# Side-chain recognition between a minibinder and a transposase

A tryptophan, set among mostly charged and polar neighbours, marks a largely helical site on a transposase from Gammaproteobacteria. This protein, possibly a single domain of the full enzyme, is the target of a 91-residue minibinder. All structures here are modelled, and every statement about binding is a prediction drawn from those models, not a measurement.

Target sequence: MAKHLTDKDISNVVETLDDWPVDSKLSWDRLVEAVKHEHKIETTRQTLQKQIRIKTAFHEVKGIVSGKVLSSRPKLPPSLKIASERLETQKRTIERLERENRQLLEQFHVWLYNAHRFGVKVEQLSEALPSRPLSSKVKQKG

Starting binder: SGKAARLYGRLKRIYERNRSRLDDMSQKIMKGAMEELYQLAGLEAAGKPGSAEFAQIREMALEALDDLIDYLDPRLEDVRQLVKAVKRELQ

Co-folded model of the target and the binder:
Amino acid sequence: MAKHLTDKDISNVVETLDDWPVDSKLSWDRLVEAVKHEHKIETTRQTLQKQIRIKTAFHEVKGIVSGKVLSSRPKLPPSLKIASERLETQKRTIERLERENRQLLEQFHVWLYNAHRFGVKVEQLSEALPSRPLSSKVKQKG
Amino acid sequence: SGKAARLYGRLKRIYERNRSRLDDMSQKIMKGAMEELYQLAGLEAAGKPGSAEFAQIREMALEALDDLIDYLDPRLEDVRQLVKAVKRELQ
């Protein structure tokens, strides 16, 4: 009955996905069971699917487990196969983090361009946030 | 009855006719998809098929149907094709 996942929870779920055995089927229900067991995270499919980092990782790993993405690697001995799978997991994590970093930097670039276009100075960008204008439904997502 | 109600009925019949052939996880996945289709049918009946809630639950149902298609025993190709037809129409 989890309401929201913390940033640490999200990272732990992504870690579980990045370490998913390539010979084990993946489903949202199995992921819920796995994170409960490995990280004591009580959650639901709906809660997990709301998190873009988790959903992206899920679909990347699902593609690998189903054989749709990495089908052309040469056959390796069992111990080298395990090492190769772990390196591929690390590569996927690095590529995802780099992609997310680029997306954030692109968003900051857009905001900076528009701020400059409208005459906003760097000192104004650094000003503290005011009190909330209205307290309707606003709740900050982490 | 609307589209989601019809798809719910189709998936429910697939489940009932094939329940003994499904392992526990396939049954769990299929029941989750049925619940989501049932919720979509309720939103249609309430006049809300364009709502954000409908879109969210529709996406959850599509994810569950994808999981089911991938998870089904290879011997159950007949069931897999029926589920694929439900997914295609929900999309």
């Amino acid at each position: 009955m989890a309401k929201h996942l913390t940033d640490k929870d999200i990272s732990n779920v992504v870690e579980t996905l990045d370490d998913w055995p390539v010979d084990s089927k993946l489903s949202w229900d199995r992921l819920v069971e796995a994170v409960k067991h490995e990280h004591k995270i009580e959650t639901t499919r709906q809660t997990l699917q709301k998190q873009i980092r988790i959903k992206t990782a899920f679909h990347e790993v699902k593609g690998i487990v189903s054989g749709k993405v990495l089908s052309s690697r040469p056959k390796l001995p069992p111990s080298l196969k395990i090492a190769s799978e772990r390196l591929e997991t690390q590569k996927r994590t690095i590529e995802r983090l780099e992609r997310e970093n680029r997306q954030l930097l692109e968003q900051f670039h857009v905001w900076l361009y528009n701020a400059h276009r409208f005459g906003v100075k760097v000192e104004q960008l650094s000003e503290a946030l005011p009190s909330r204008p209205l307290s309707s439904k606003v709740k900050q997502k982490g | 009855s609307g589209k989601a109600a019809r798809l719910y009925g189709r998936l429910k019949r697939i489940y009932e006719r094939n329940r003994s052939r499904l392992d526990d996880m396939s049954q769990k996945i299929m029941k989750g998809a049925m619940e989501e289709l049932y919720q979509l049918a309720g939103l249609e009946a309430a006049g809300k098929p364009g709502s954000a809630e409908f879109a969210q639950i529709r996406e959850m149902a599509l994810e569950a149907l994808d999981d089911l298609i991938d998870y089904l025993d290879p011997r159950l190709e007949d069931v897999r094709q029926l589920v694929k037809a439900v997914k295609r129409e929900l999309q």

The tryptophan is target Trp28, and the binder faces the site with its second and third helices. Each variant in this ranked series is compared with the parent sequence, meaning the best design up to that point.

## 1. E36D

E36D shortens an acidic side chain on binder helix 2, and computed binding goes up. Glu36 forms a salt bridge with target Arg45; Asp36 keeps it and adds a hydrogen bond to target Gln46. Along the same helix, binder Ile29, Gly32 and Gln39 gain contacts with target Asp29, Arg45 and Gln46 respectively, although helix 3 gives up some of its own. The shorter acid may let helix 2 settle closer to the target. The edit is carried forward.

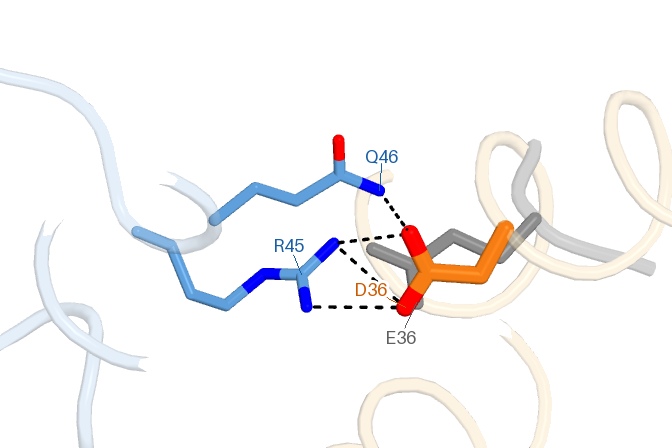
E36D beside target Arg45 and Gln46, with the old side chain in gray, the new one in orange and target residues in blue. Throughout, dashed lines are the polar contacts of just the one model drawn; the text goes by what most predictions agree on, which may be fewer bonds.

## 2. A64V

The predicted effect of A64V, on binder helix 3, is positive. Ala64 only grazes target Arg45, whereas the branched valine rests against it, probably filling a small gap. Binder Met60 also gains a backbone hydrogen bond to target Gln49, and binder Glu63 a salt bridge with target Lys55. Val64 joins Asp36 in the parent sequence.

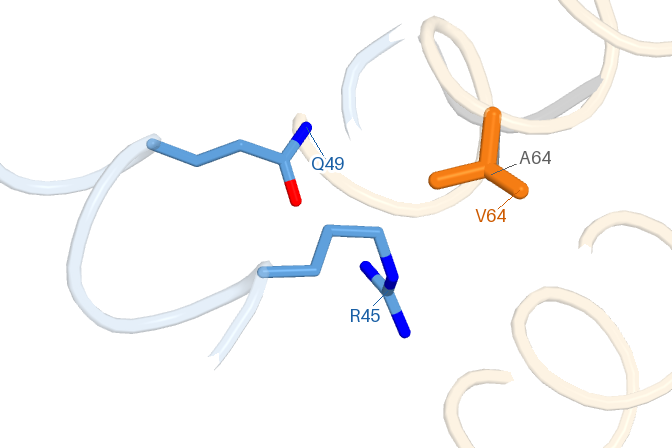
A64V with target Arg45 and Gln49.

## 3. D67L

With D67L on helix 3, the design is far less likely to bind, by the model. Asp67 lies against target Ser27, hydrogen-bonds to the backbone of target Trp28 and pairs with target Lys62. Leucine has a similar shape but can make neither polar interaction, which may be why the variant has no reliable predicted position on the target. Asp67 stays.

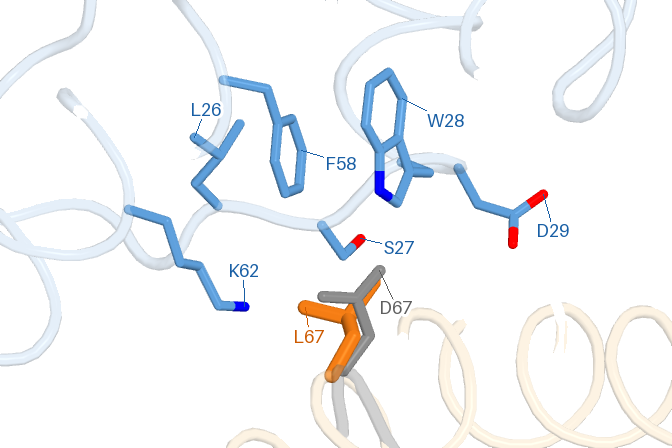
D67L laid onto the parent's pose, near target Ser27, Trp28 and Lys62.

## 4. M25W

M25W, on helix 2, leaves computed binding about the same. Met25 sits against target Asp29 and Arg30, and the new indole extends that contact to target Glu33. Binder Tyr71 also meets target Ser27. Covering more of this charged surface with a ring apparently adds little, and the parent sequence keeps methionine.

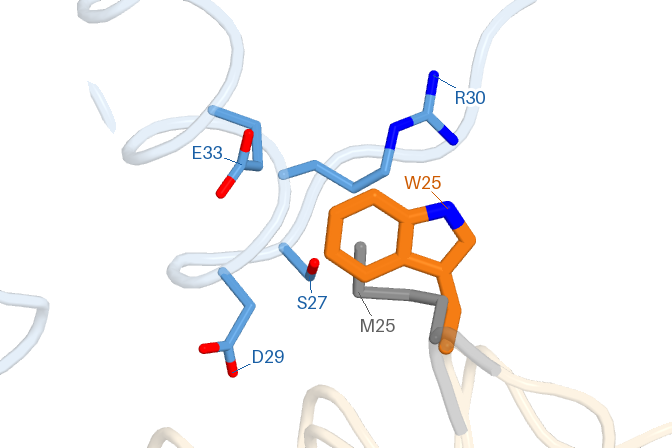
M25W with target Ser27, Asp29, Arg30 and Glu33.

## 5. D36N

D36N turns an acid on helix 2 into its amide, and the predicted effect is negative. The salt bridge with target Arg45 becomes an ordinary hydrogen bond, and the bond to target Gln46 disappears. Since the two side chains are nearly equal in size, charge seems to matter here as well as length. Asp36 is retained.

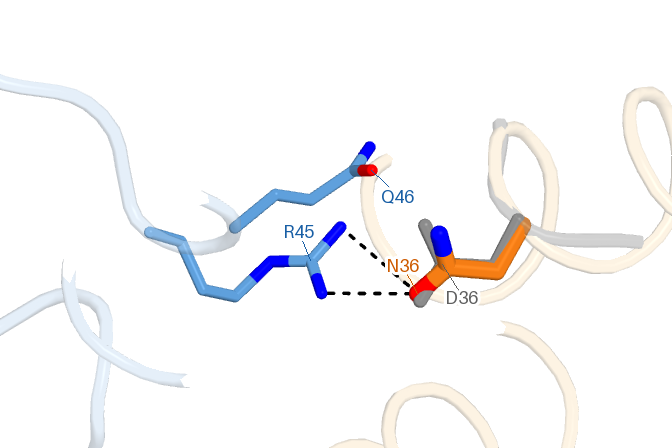
D36N facing target Arg45 and Gln46.

## 6. D67F

Computed binding goes down sharply with D67F, and the model cannot place the binder with any certainty. Like leucine, phenylalanine offers no acceptor to the backbone of target Trp28 and no countercharge to target Lys62. That both substitutions fare so poorly points to the missing carboxylate as the common cause. The edit is dropped.

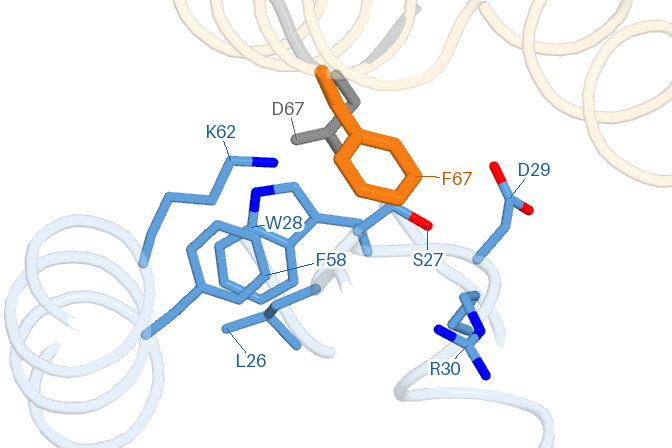
D67F superimposed on the parent's pose, among target Ser27, Trp28, Phe58 and Lys62.

## 7. D36E

D36E restores the starting glutamate, now alongside Val64, and the variant is less likely to bind, by the model. Glu36 still reaches both target Arg45 and Gln46. The losses lie elsewhere: binder Gln39 parts from target Gln46, and binder Glu63 from target Lys55. The extra methylene may be accommodated at the expense of the surrounding fit. Aspartate remains.

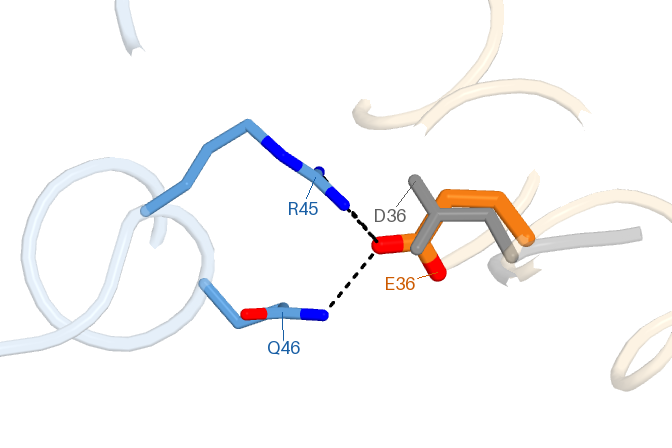
D36E next to target Arg45 and Gln46.

## 8. K28Y

For K28Y, on helix 2, the predicted effect is strongly negative. Binder Lys28 lies along target Asp29 and forms a salt bridge with target Glu33, while the tyrosine variant yields no dependable complex. This acidic patch probably suits a flexible cation, although the edit does not separate loss of charge from added bulk. Lys28 is kept.

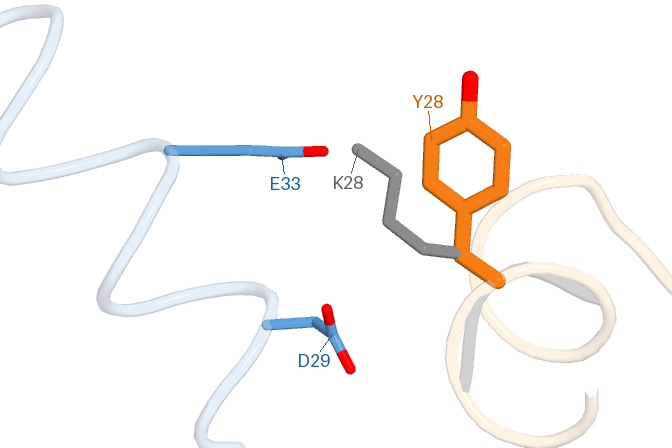
K28Y laid onto the parent's pose, beside target Asp29 and Glu33.

## 9. M60H

M60H, on helix 3, makes the design much less likely to bind, by the model. Met60 nestles among target Gln46, Gln49 and Lys50, with a backbone hydrogen bond to Gln49. No trustworthy arrangement emerges with histidine, whose polar ring may be a poor match for the hydrocarbon stems of those side chains. The parent sequence is unchanged.

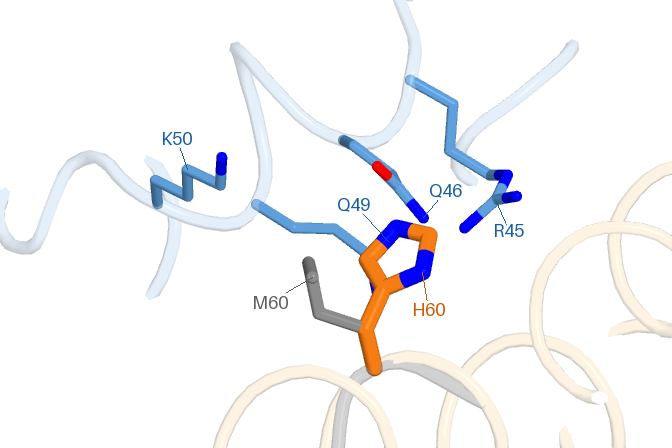
M60H overlaid on the parent's pose, with target Arg45, Gln46, Gln49 and Lys50.

## 10. D70T

When D70T removes a charge farther along helix 3, computed binding goes down. Asp70 makes a salt bridge with target Lys62 and a backbone hydrogen bond to target Lys25. Thr70 offers only a hydrogen bond to Lys62, while binder Tyr71 takes over the link to Lys25. A neutral hydroxyl appears to be a poorer partner for the lysine, and the edit is set aside.

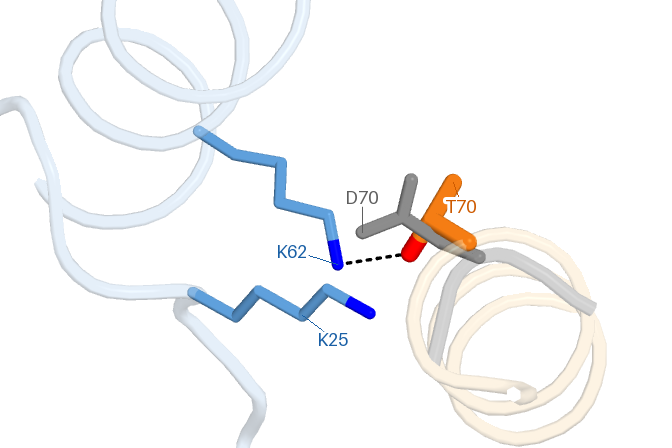
D70T with target Lys25 and Lys62.

## 11. D70Y

D70Y puts an aromatic ring at the same position, with a negative predicted effect. Tyr70 leans on target Lys25 and Ser66 but makes neither the backbone hydrogen bond nor the salt bridge with target Lys62. Taken with threonine, this suggests that the ion pair is worth more than either neutral substitute. Asp70 stays.

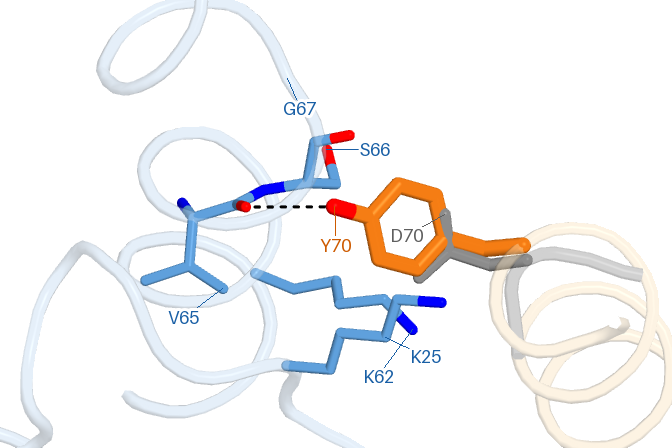
D70Y near target Lys25, Lys62 and Ser66.

## 12. E63L

The variant carrying E63L, on helix 3, is less likely to bind, by the model. Glu63 hydrogen-bonds to target Trp28 and His59 and pairs with target Lys55; leucine merely touches target Gln49. The backbone hydrogen bonds of binder Met60 and Asp70 to the target also vanish. The carboxylate seems to tie together polar groups that a hydrocarbon cannot satisfy, and it is retained.

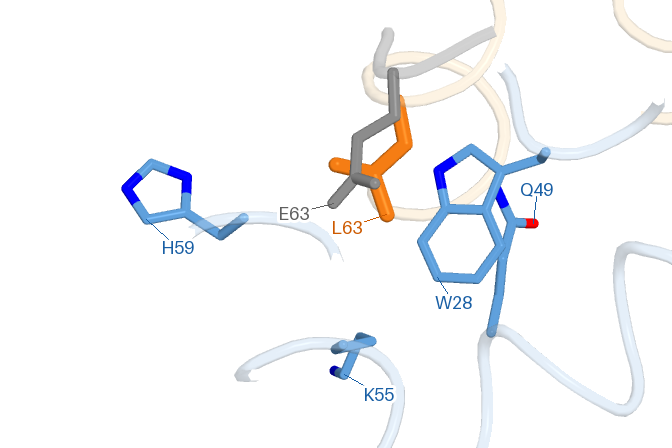
E63L among target Trp28, Gln49, Lys55 and His59.

## 13. V64H

With V64H, computed binding goes down steeply. Val64 fits against target Arg45, but the histidine variant has no credible bound arrangement in which to inspect contacts. A larger, more polar ring plausibly crowds the space that valine fills. The edit is not adopted.

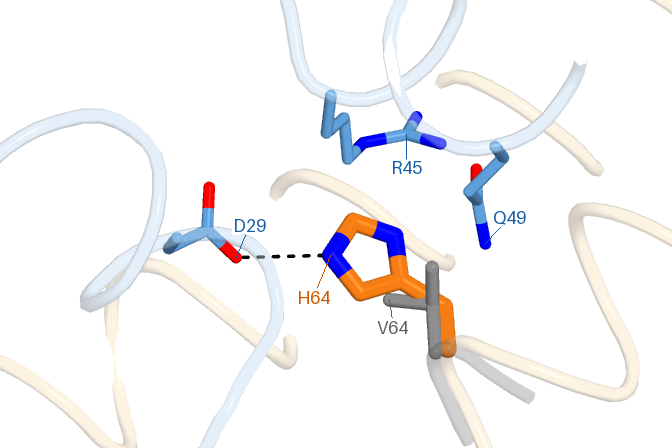
V64H laid onto the parent's pose, near target Asp29, Arg45 and Gln49.

## 14. Y71E

Y71E exchanges a ring for an acid on helix 3, and the design is more likely to bind, by the model. Tyr71 rests against target Lys25 and Arg30. Glu71 instead forms a salt bridge with Arg30 and a backbone hydrogen bond to Lys25, as binder Asp70 loses its own bond to that lysine. This basic patch appears to favor an opposite charge over aromatic contact. Glu71 enters the parent sequence.

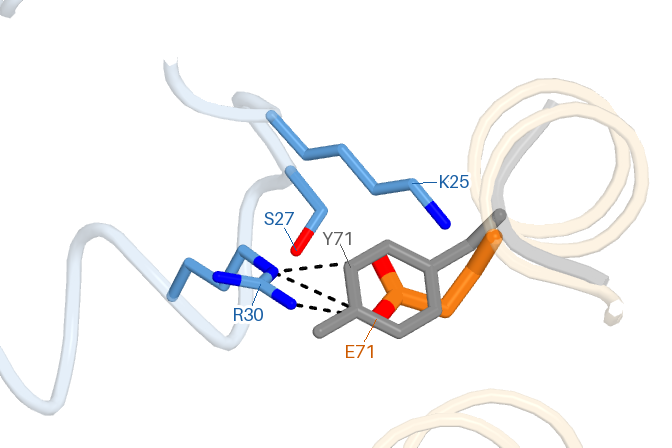
Y71E with target Lys25, Ser27 and Arg30.

## 15. M60F

The predicted effect of M60F is roughly neutral. Phenylalanine reproduces methionine's contacts with target Gln46, Gln49 and Lys50, including the backbone hydrogen bond, though binder Gln56 loses touch with Lys50. A ring evidently fits, so histidine's difficulty is more plausibly polarity than size. Met60 remains.

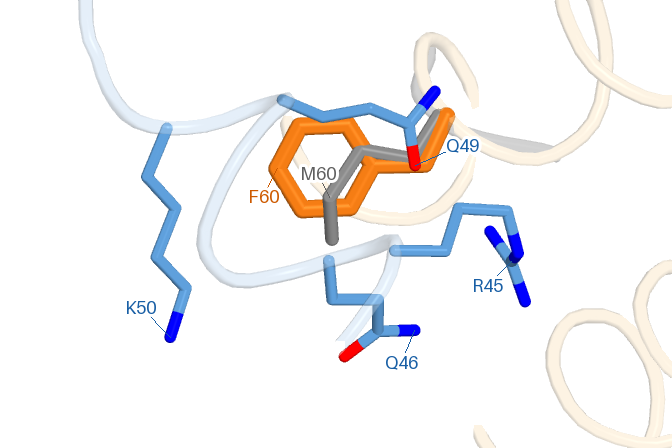
M60F against target Arg45, Gln46, Gln49 and Lys50.

## 16. I29F

I29F enlarges a nonpolar side chain on helix 2, and computed binding goes down. Phe29 keeps isoleucine's contact with target Asp29 and adds target Ser27. Binder Glu63 now presses on target Trp28, and binder Glu71 trades its backbone bond to target Lys25 for a salt bridge. However, binder Lys28 loses its ion pair with target Glu33, which may outweigh the gains. Isoleucine is kept.

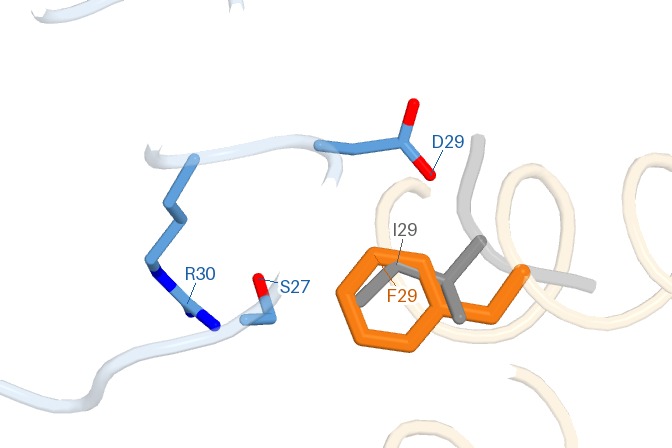
I29F beside target Ser27, Asp29 and Arg30.

## 17. E63L

E63L, now made in the parent sequence containing Glu71, has a negative predicted effect. This time leucine touches target Trp28 as well as Gln49, but the hydrogen bonds to target Trp28 and His59 are again lost, as is the backbone bond from binder Met60 to Gln49. In both backgrounds, nonpolar contact seems a poor exchange for hydrogen bonding. Glu63 stays.

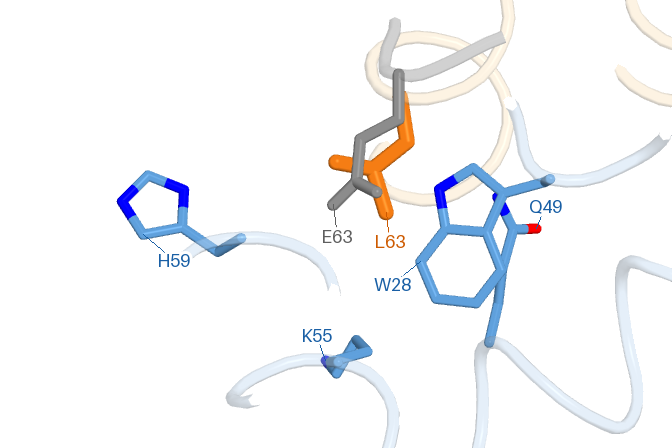
E63L shown with target Trp28, Gln49, Lys55 and His59.

## 18. V64D

V64D leaves the design less likely to bind, by the model. Asp64 preserves valine's contact with target Arg45, adding a salt bridge to it and a hydrogen bond to target Gln49. Binder Glu35 also pairs with Arg45, while binder Met60 loses its backbone bond to Gln49 and binder Glu63 its close fit against target His59. These contacts do not clearly explain the result. One possibility is that stripping water from the new charge costs more than its bonds return. Val64 is retained.

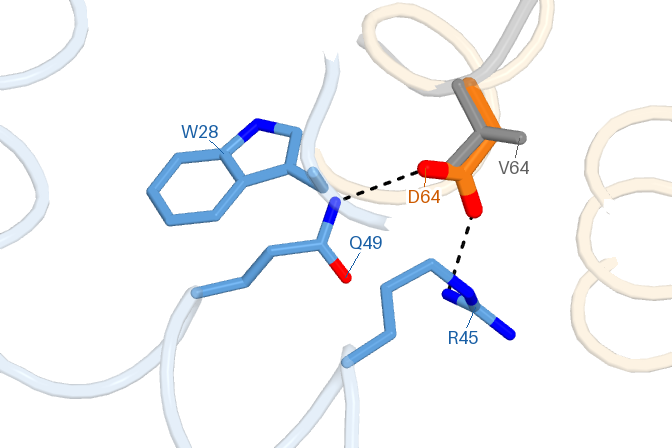
V64D with target Trp28, Arg45 and Gln49.

## 19. M60S

After M60S trims this helix 3 side chain, computed binding goes down. Serine keeps the backbone hydrogen bond to target Gln49 but none of methionine's packing against target Gln46, Gln49 and Lys50. Binder Asp36 and Gln39 also lose their hydrogen bonds to Gln46, so nonpolar bulk here may help position that glutamine. The edit is discarded.

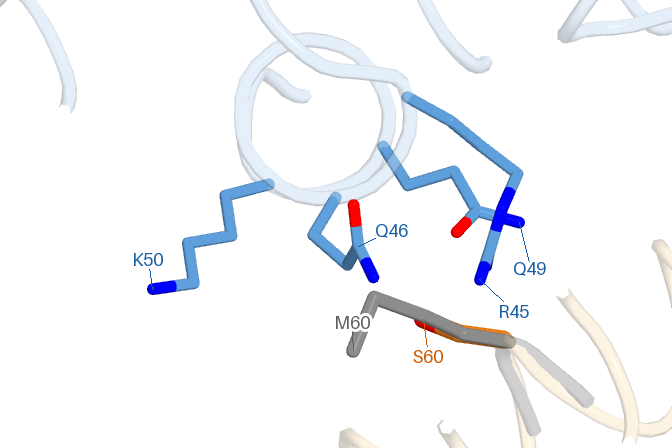
M60S near target Arg45, Gln46, Gln49 and Lys50.

## The resulting design

The best design overall is variant 14, which carries E36D/A64V/Y71E. By the model, it is far more likely to bind than the starting binder, and its interface is predicted with confidence.

Final binder: SGKAARLYGRLKRIYERNRSRLDDMSQKIMKGAMEDLYQLAGLEAAGKPGSAEFAQIREMALEVLDDLIDELDPRLEDVRQLVKAVKRELQ

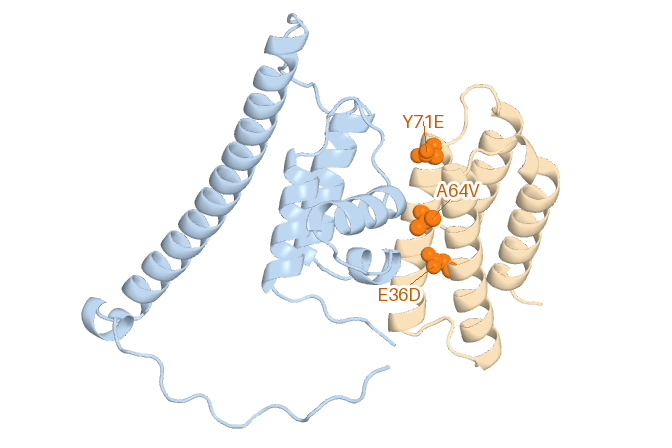
The whole final complex, with the target in pale blue, the binder in pale orange and the side chains of E36D/A64V/Y71E as orange spheres.

## What this target wants from a binder

The predictions favor well-placed acids along binder helix 3. Asp67 joins the backbone of target Trp28 to target Lys62, Glu63 hydrogen-bonds to target Trp28 and His59, and Asp70 and Glu71 pair with target Lys62 and Arg30 respectively. On binder helix 2, they favor a short acid at position 36 for target Arg45 and Gln46, and lysine at position 28 for target Glu33.

Within this polar network, the modelled interface prefers nonpolar side chains of suitable size: valine at binder position 64 against target Arg45, methionine or phenylalanine at 60 against target Gln46, Gln49 and Lys50, and isoleucine over phenylalanine at 29 against target Asp29. Enlarging binder Met25 to tryptophan brings no clear predicted gain.

The largest predicted penalties come from hydrophobic replacements of binder Asp67, tyrosine at 28, and histidine at 60 or 64. The predictions also argue against removing the charge at binder positions 36, 63 or 70, shrinking 60 to serine, or placing aspartate at 64, even though it finds a salt bridge there.